The surface covered by the binder was a patch of β-strands and adjoining loops, bearing exposed aromatic side chains and a few charged ones. It belonged to a Streptomyces killer toxin-like beta/gamma crystallin domain-containing protein from Cryptosporangium arvum, and the binder was a 125-residue nanobody.

Target sequence: MSRKFHGGRNGMRKPTTVALTIVAMALAVLGWQSPALAVNEVACGTRTDLAKAWDVSGTHCYANAGAMSINLTNVTRLCAGNNVVSWTVWPTATSATQLRQNRWQCNYDVRFVKATRVSIS

Starting nanobody: DVQLVESGGGLVQPGGSLRLSCAASGRTSSLIITGWFRQAPGKAREFVVAIDYDGDTSDAVSLEGRFTISRDNAKNTVYLQINSLRPEDTAVYYCASVRRSYYVSIIDESEYNYWGQGTLVTVSS

This is the structural model for those sequences.
């Protein structure tokens, strides 16, 4: 039995077919939110210890151990922050390589067409 | 071809604040990072904080955010604001800069090409 909540009709408030649709979507979303054992993108904010990438759209910061698929274009700078980081980077549209960084290492003036994965150990 | 001159050191009481300045002259357009290191008596020189040419900063986590770096491009000057000073902050503070490079380990003093003479900060206990 679920706890009391509420049930019933699920403690939602709402009224109508729309409310039921929302509940179904929320449950599906919860299933998709299983803990990812992966890096996540975060706001850079005032943090200086994050893994950080600069591409055509601006700056991107990453946190937590694991890995994440990314889609960065025209990458010009990569910094590890307080992390050991590996990036899958593409010097050309068809050739990928791994760029590894130790803590507080930066690579300036790189010219990667794209970056497709970040891994933090 | 680059000279760095620190100023603003002195004697302060615990809990006080101080702002250090690092004025750069010469071929400063070649610099990508300017930072601050400090050396307490009898200790190795250690990284404090740095700022790069577009304003991104890196700071030593152990300093608990008490050290803030900023830059005034019009004056070619980098500042270090030190708040909540403690006796253990007593040290000679050095400004240093990195010439444009493909790789930089920001906290590694051996990466820094240009150094000022240092300015002494004393926090009386």
């Amino acid at each position: 039995m679920s706890r009391k909540f509420h049930g019933g009709r699920n403690g939602m408030r709402k009224p109508t077919t729309v409310a039921l649709t929302i509940v179904a979507m929320a449950l599906a979303v919860l299933g998709w939110q299983s803990p990812a054992l992966a890096v996540n993108e975060v706001a850079c904010g005032t943090r200086t210890d994050l893994a950080k990438a600069w591409d055509v759209s601006g700056t991107h910061c990453y946190a937590n151990a694991g890995a994440m698929s990314i889609n960065l274009t025209n990458v010009t700078r990569l910094c590890a922050g307080n992390n050991v980081v590996s990036w899958t980077v593409w010097p050309t549209a068809t050739s990928a390589t791994q760029l590894r960084q130790n803590r507080w290492q930066c690579n300036y003036d790189v010219r990667f067409v794209k970056a497709t994965r970040v891994s933090i150990s | 071809d680059v000279q760095l001159v620190e100023s603003g050191g002195g004697l302060v009481q615990p809990g006080g604040s101080l702002r250090l300045s690092c004025a750069a002259s010469g071929r400063t357009s070649s610099l990508i990072i300017t930072g601050w290191f400090r050396q307490a008596p009898g200790k190795a020189r250690e990284f404090v904080v740095a700022i790069d040419y577009d304003g991104d900063t890196s700071d030593a986590v152990s300093l608990e955010g008490r050290f803030t770096i900023s830059r005034d491009n019009a004056k070619n000057t980098v500042y270090l604001q030190i708040n909540s000073l403690r006796p253990e902050d007593t040290a000679v503070y050095y400004c240093a800069s990195v010439r444009r490079s493909y790789y930089v380990s920001i906290i590694d003093e051996s990466e820094y090409n240009y150094w000022g003479q240092g300015t002494l900060v004393t926090v009386s206990s």

All structures and binding effects described here, however plausible, were computed rather than measured. Residues were numbered sequentially along each chain, not by an antibody scheme.

In the starting model, the binder's CDR3 loop ran alongside a target strand, with Tyr102, Val104 and Ile106 forming backbone hydrogen bonds to target Tyr108, Cys106 and Trp104, respectively. CDR1 rested against target Tyr108, while aspartates in CDR2 paired with target Lys52 and Arg77. Each design was made by mutating the best binder so far, termed the template, and was compared with it.

## Design 1: CDR1 and CDR2

Ile32→Leu, Tyr53→Thr, Asp56→Glu and Asp59→Phe together gave predicted binding probably indistinguishable from the template's. Leu32 still lay against target Tyr108, and Glu56 kept the salt bridge to target Lys52. Thr53 gave up the tyrosine's contacts with target Arg77 and Tyr108, and Phe59 lost the hydrogen bond to target Thr48, while binder Asp52 gained one to Tyr108. Gains and losses may have cancelled, and the starting nanobody remained the template.

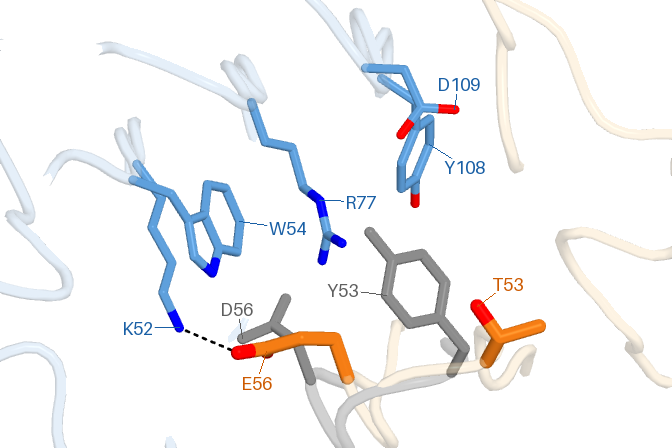
Asp56→Glu and Tyr53→Thr near target Lys52, Trp54, Arg77 and Tyr108, with old side chains in gray, new ones in orange and target residues in blue. Each close-up shows one of several predicted models, with close polar atoms joined by dashes; the text counts only contacts that most of the models share.

## Design 2: position 56

Asp56→Phe appeared to hurt modelled binding. The aspartate had formed a salt bridge with target Lys52 and leaned on target Trp54, whereas the variant could not be placed reliably. A bulky, uncharged ring was probably a poor substitute for a carboxylate facing a lysine.

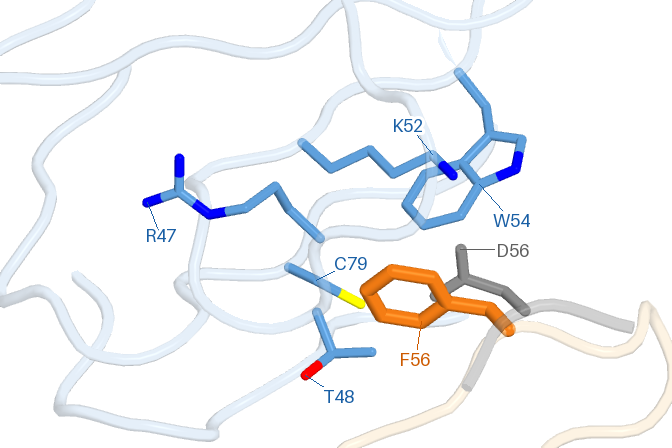
Asp56→Phe near target Thr48, Lys52 and Trp54.

## Design 3: position 104

The Val104→Thr variant was predicted to associate far less readily than the template. Valine had bonded to the backbone of target Cys106 and packed against target Tyr108; with threonine, no dependable binding mode emerged. The two side chains are similar in shape, which suggested that this site tolerated a hydroxyl poorly in place of a methyl group.

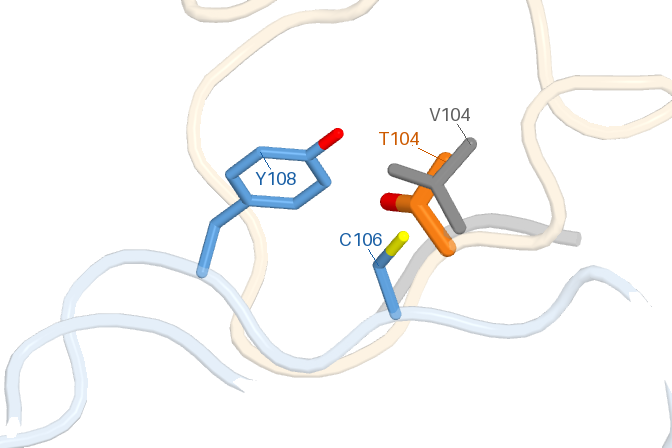
Val104→Thr beside target Cys106 and Tyr108.

## Design 4: position 32

With Ile32→Leu alone, the nanobody became a stronger predicted binder. Both isomers touched target Tyr108, but binder Asp52 now gained a hydrogen bond to that tyrosine, while binder Asp56 lost its packing against target Lys52 and kept the salt bridge. Moving the side-chain branch may have improved the fit around the ring. This design became the template, and its gain suggested that the other mutations in design 1 had carried a joint cost.

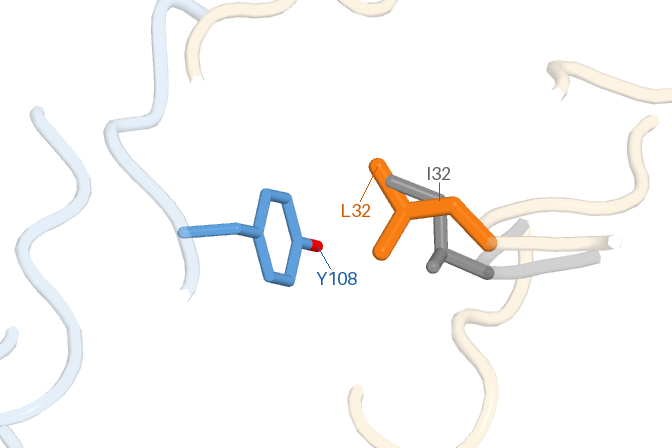
Ile32→Leu beside target Tyr108.

## Design 5: position 104

For Val104→Ala, the computed binding outlook was likely negative. The backbone bond to target Cys106 survived, but hydrogen bonds from binder Asp52 to target Tyr108 and from binder Ser105 to target Gln105 disappeared. Taken with the threonine result, this suggested a need for both nonpolar character and enough bulk at this position.

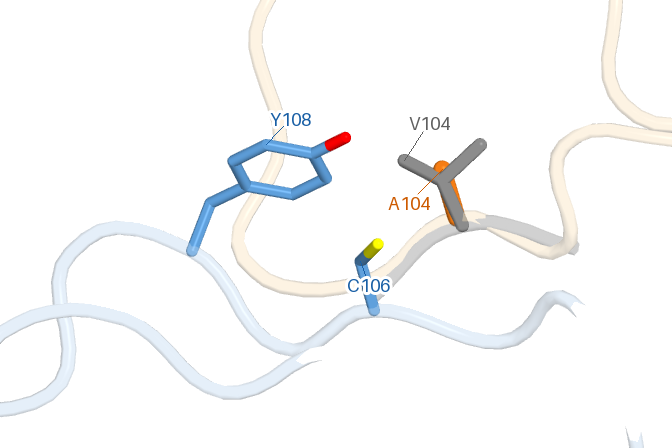
Val104→Ala beside target Cys106 and Tyr108.

## Design 6: position 58

Ser58→Gly gave a modelled complex that was probably much looser than the template's. Serine had rested on target Trp104, and without it the binder's placement became uncertain. Glycine removes the side chain and frees the backbone, either of which could have unsettled CDR2.

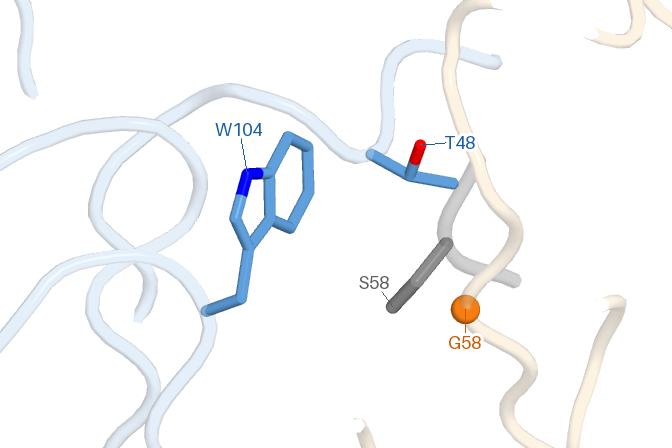
Ser58→Gly near target Thr48 and Trp104.

## Design 7: CDR2 and CDR3

Asp56→Met, Thr57→Leu, Tyr102→Asn and Ser105→Leu together seemed to weaken predicted binding. Met56 met target Thr48 instead of Lys52 and Trp54, and Leu57 made only glancing contacts. Asn102 kept the backbone bond to target Tyr108 but no longer touched Asp109. Leu105 lay against target Trp104 and Gln105, while the hydrogen bonds from binder positions 103 and 105 to Gln105 vanished. The new packing apparently did not repay the lost polar contacts, although no single mutation could be blamed.

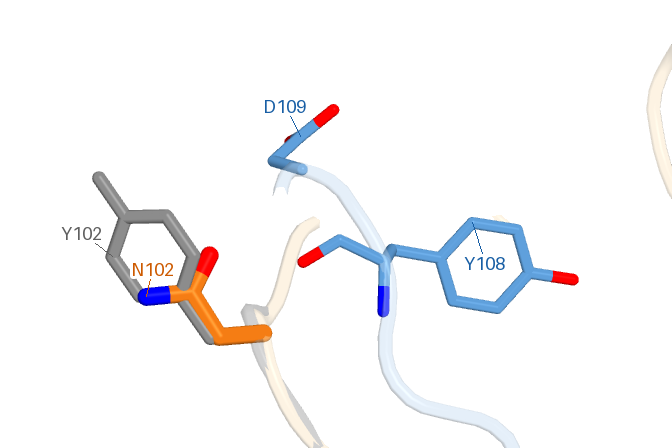
Tyr102→Asn beside target Tyr108 and Asp109.

## Design 8: all three loops

The variant carrying Leu32→Ile, Asp56→Leu, Ser58→Asp and Ser105→Lys was expected to associate much less readily than the template. It yielded no trustworthy complex from which to read new contacts. The mutations undid the earlier gain beside target Tyr108, removed the charge facing target Lys52, and placed charges where serines had met target Trp104 and Gln105. Any of these could have contributed.

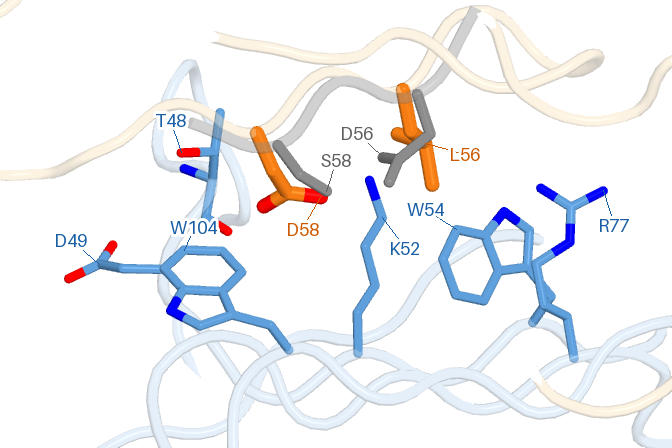
Asp56→Leu and Ser58→Asp, laid onto the template's pose, near target Lys52, Trp54 and Trp104.

## Design 9: position 102

Introducing Tyr102→Pro left the nanobody binding much like the template in the prediction. Contact with target Asp109 was lost, but the backbone bond to target Tyr108 persisted, presumably through the carbonyl, since proline has no amide hydrogen. Binder Asp59 also gained a backbone hydrogen bond to target Thr48. The aromatic ring seemed dispensable, though the mutation was not retained.

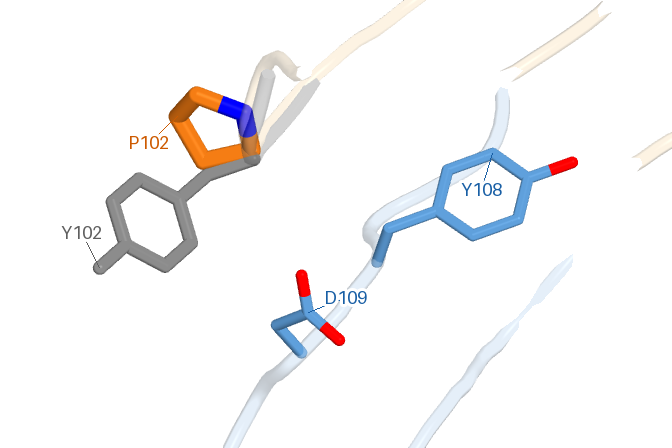
Tyr102→Pro beside target Tyr108 and Asp109.

## Design 10: position 103

The predicted effect of Tyr103→Leu on binding was likely positive. Leucine could not reproduce the tyrosine's hydrogen bond to target Gln105 but still packed against that residue, and binder Tyr102 gained a backbone hydrogen bond to target Asn107. The smaller side chain may have let the paired strands settle together better. Leu103 joined Leu32 in the template.

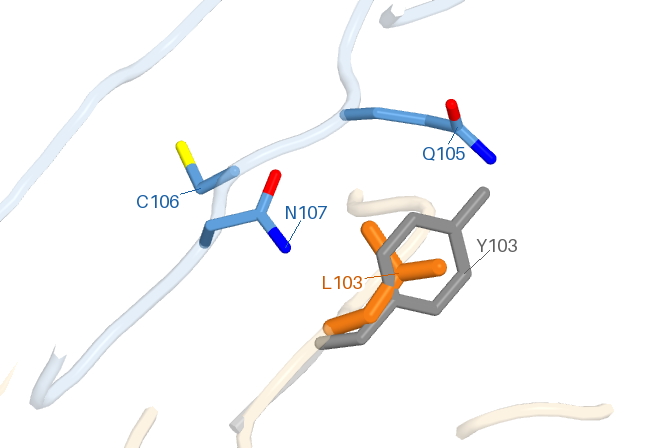
Tyr103→Leu beside target Gln105, Cys106 and Asn107.

## Design 11: CDR2 and CDR3

Thr57→Pro, Tyr102→Ser, Leu103→Tyr and Ile106→Phe gave computed binding that was probably far looser than the template's. Pro57 made no lasting contact, Ser102 lost the bond to target Asn107, Tyr103 regained its bond to target Gln105, and Phe106 added packing on target Trp104. Elsewhere, binder Ile33, Asp56 and Ser58 lost their packing against target Tyr108, Trp54 and Trp104, respectively. The CDR3 backbone pairing held, so CDR1 and CDR2 may have shifted relative to it.

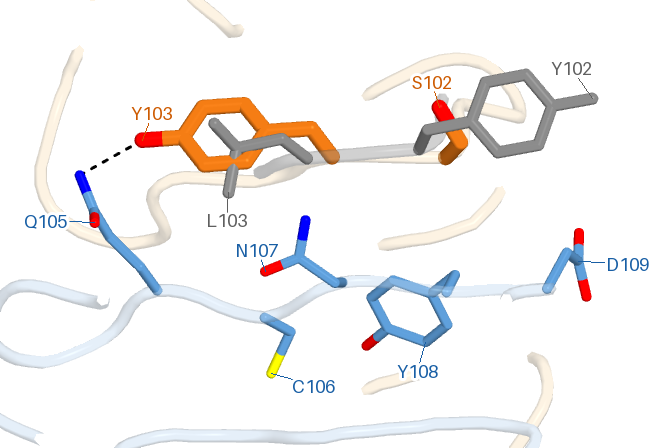
Tyr102→Ser and Leu103→Tyr along target Gln105 to Asp109.

## Design 12: all three loops

Ile33→Leu, Asp56→Asn, Arg100→Ile and Tyr102→Asn appeared to harm predicted binding severely. No reliable arrangement of the two proteins was found. The set removed the charges that had paired with target Lys52 and Asp109 and altered two residues touching target Tyr108. Loss of the salt bridges was a plausible cause, but was not isolated.

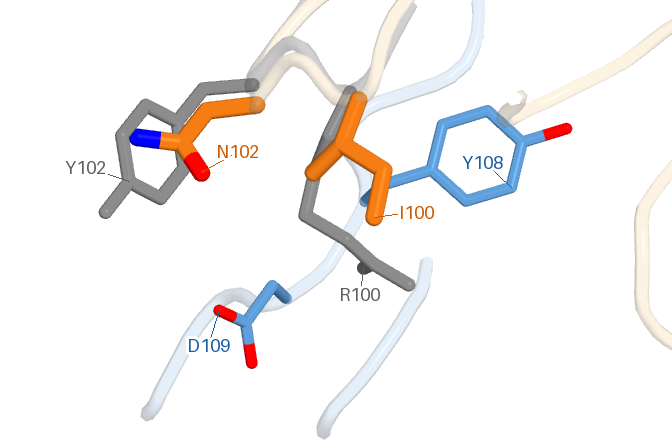
Tyr102→Asn and Arg100→Ile near target Tyr108 and Asp109.

## Design 13: CDR2 and CDR3

With Asp54→Phe, Asp56→Tyr, Ser101→Tyr and Ile106→Gly, the nanobody was modelled as associating far less readily than the template. Its position on the target was left unresolved. Aromatic rings replaced the carboxylates paired with target Arg77 and Lys52, as well as a serine that had grazed target Tyr108, while glycine removed the side chain covering target Cys106. Both charge pairing and packing probably suffered.

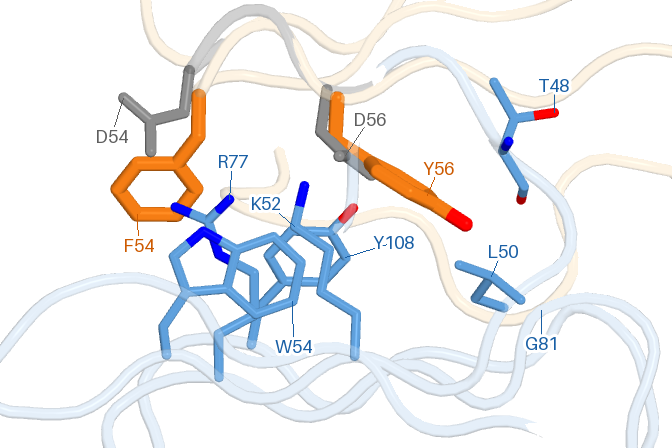
Asp56→Tyr and Asp54→Phe, laid onto the template's pose, near target Lys52, Trp54 and Arg77.

## Design 14: CDR2 and CDR3

Swapping in Tyr53→Arg, Asp59→Asn, Ser101→Asn and Val104→Thr produced a much weaker predicted binder. The complex could not be modelled with confidence. Tyr53 had hydrogen-bonded to target Arg77, which another arginine might repel; Asp59 had bonded to target Thr48, and Ser101 had been peripheral. Val104→Thr, beside target Tyr108, had been very damaging alone and may have sufficed here.

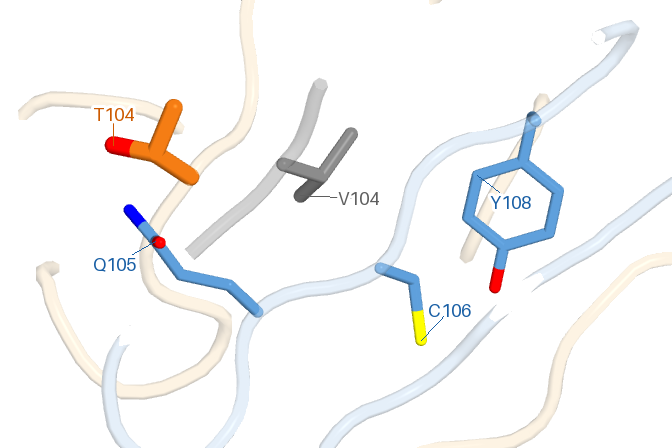
Val104→Thr, laid onto the template's pose, beside target Gln105, Cys106 and Tyr108.

## Design 15: position 33

The computed outlook for Ile33→Ala was strongly negative. Isoleucine had pressed against target Tyr108, and the truncated variant had no well-defined binding mode. Its nonpolar bulk probably helped enclose the tyrosine, and may also have supported the binder's own loops.

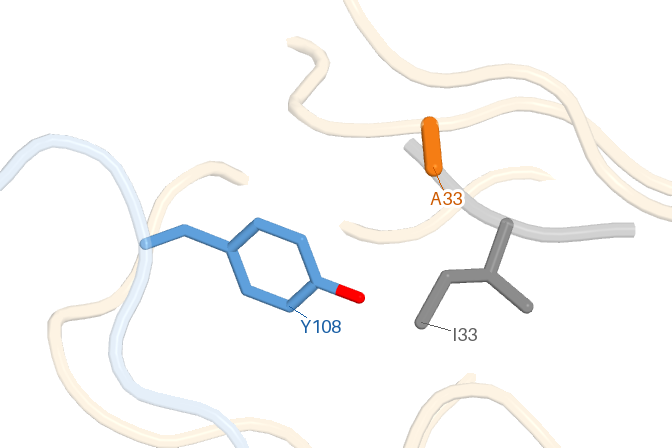
Ile33→Ala beside target Tyr108.

## Design 16: position 102

Tyr102→Ser was probably indistinguishable from the template in predicted affinity, and was not adopted. The hydrogen bond to target Asn107 disappeared, while the backbone pairing with target Tyr108 remained. As with proline, the main chain seemed to matter more than the side chain. The result also cast doubt on the Asn107 bond as the source of the gain in design 10.

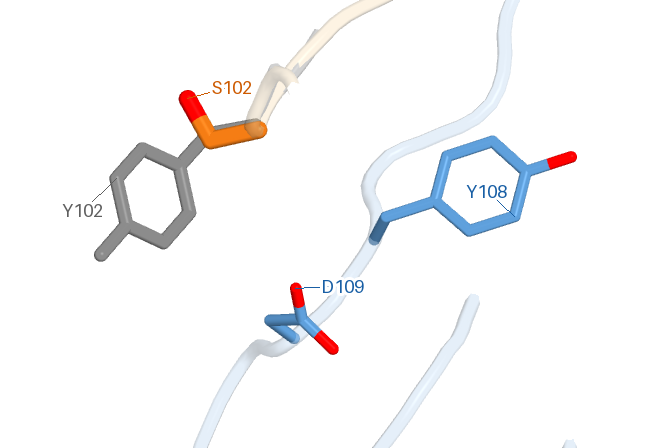
Tyr102→Ser beside target Tyr108 and Asp109.

## Design 17: CDR2 and CDR3

Thr57→Ile, Ser101→Thr, Tyr102→Ser and Leu103→Val together seemed to help modelled binding. Ile57 packed against target Thr48, which threonine had only brushed, and Val103 reached target Asn107 as well as Gln105. Thr101 remained marginal, Ser102 kept only its backbone bond to target Tyr108, and binder Ser105 lost its hydrogen bond to Gln105. Added packing and the strand preference of β-branched residues might explain the gain, though the contributions were not separable. All four mutations entered the template.

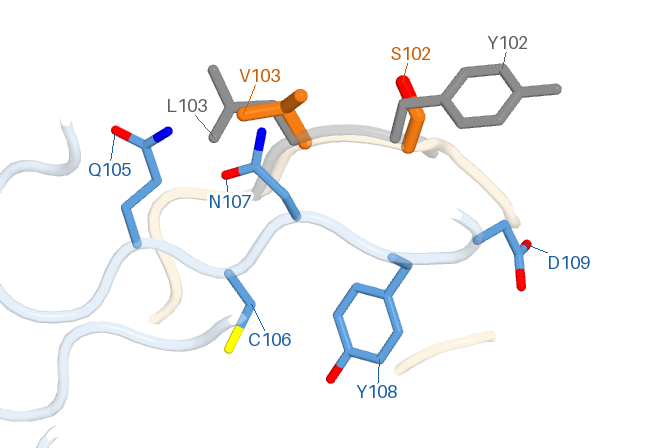
Tyr102→Ser and Leu103→Val along target Gln105 to Asp109.

## Design 18: all three loops

The variant with Leu32→Met, Asp56→Trp, Ile57→Ser and Ile106→Trp was predicted to associate far less readily than the template. Met32 and Trp106 kept their predecessors' contacts, and Ser57 traded packing on target Thr48 for a backbone hydrogen bond. Trp56 abandoned target Lys52 and Trp54 for Thr48, Cys79 and Cys106. Packing was also lost between binder Ile33 and Asp52 and target Tyr108, and between binder Tyr53 and target Arg77, suggesting that the larger side chains had displaced the loops.

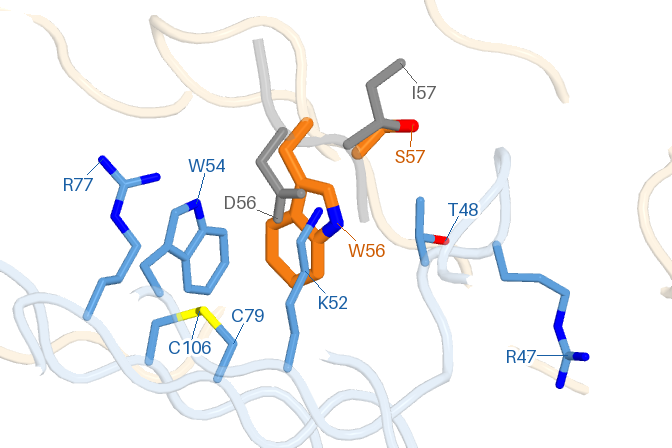
Asp56→Trp and Ile57→Ser near target Thr48, Lys52, Trp54, Cys79 and Cys106.

## What the predictions favored

Design 17 was the best overall, with a confidently modelled interface and far better predicted binding than the starting nanobody. It carried Ile32→Leu, Thr57→Ile, Ser101→Thr, Tyr102→Ser and Tyr103→Val.

Final nanobody: DVQLVESGGGLVQPGGSLRLSCAASGRTSSLLITGWFRQAPGKAREFVVAIDYDGDISDAVSLEGRFTISRDNAKNTVYLQINSLRPEDTAVYYCASVRRTSVVSIIDESEYNYWGQGTLVTVSS

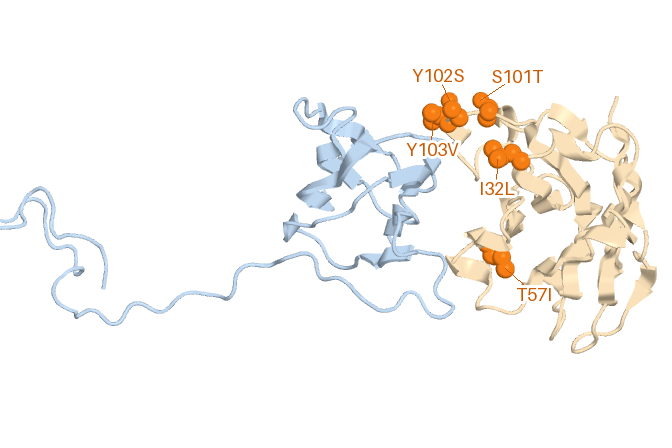
The whole final complex, with the target in pale blue, the binder in pale orange and side chains that differ from the start as orange spheres.

The predictions favored a binder that paired its CDR3 backbone with target Trp104, Cys106 and Tyr108 and surrounded the Tyr108 ring with aliphatic side chains: leucine at 32, isoleucine at 33 and valine at 104. Binder position 102 accepted tyrosine, proline or serine, whereas 103 did better with leucine than with tyrosine. Valine at 103 and isoleucine at 57 were favored only as part of a group. Binder Ile106 and Ile107 covered target Cys106 and Trp104, although neither was tested alone.

Around this core, the favored designs matched the target's charges, with binder Asp52 and Asp54 facing Arg77, binder Arg100 facing Asp109, and an acidic residue at binder position 56 facing Lys52. Every design that removed that last charge fared worse, although only the phenylalanine replacement was tested alone. The other changes the predictions most clearly disfavored were alanine at binder position 33, glycine in place of Ser58 against target Trp104, and a smaller or more polar side chain in place of binder Val104.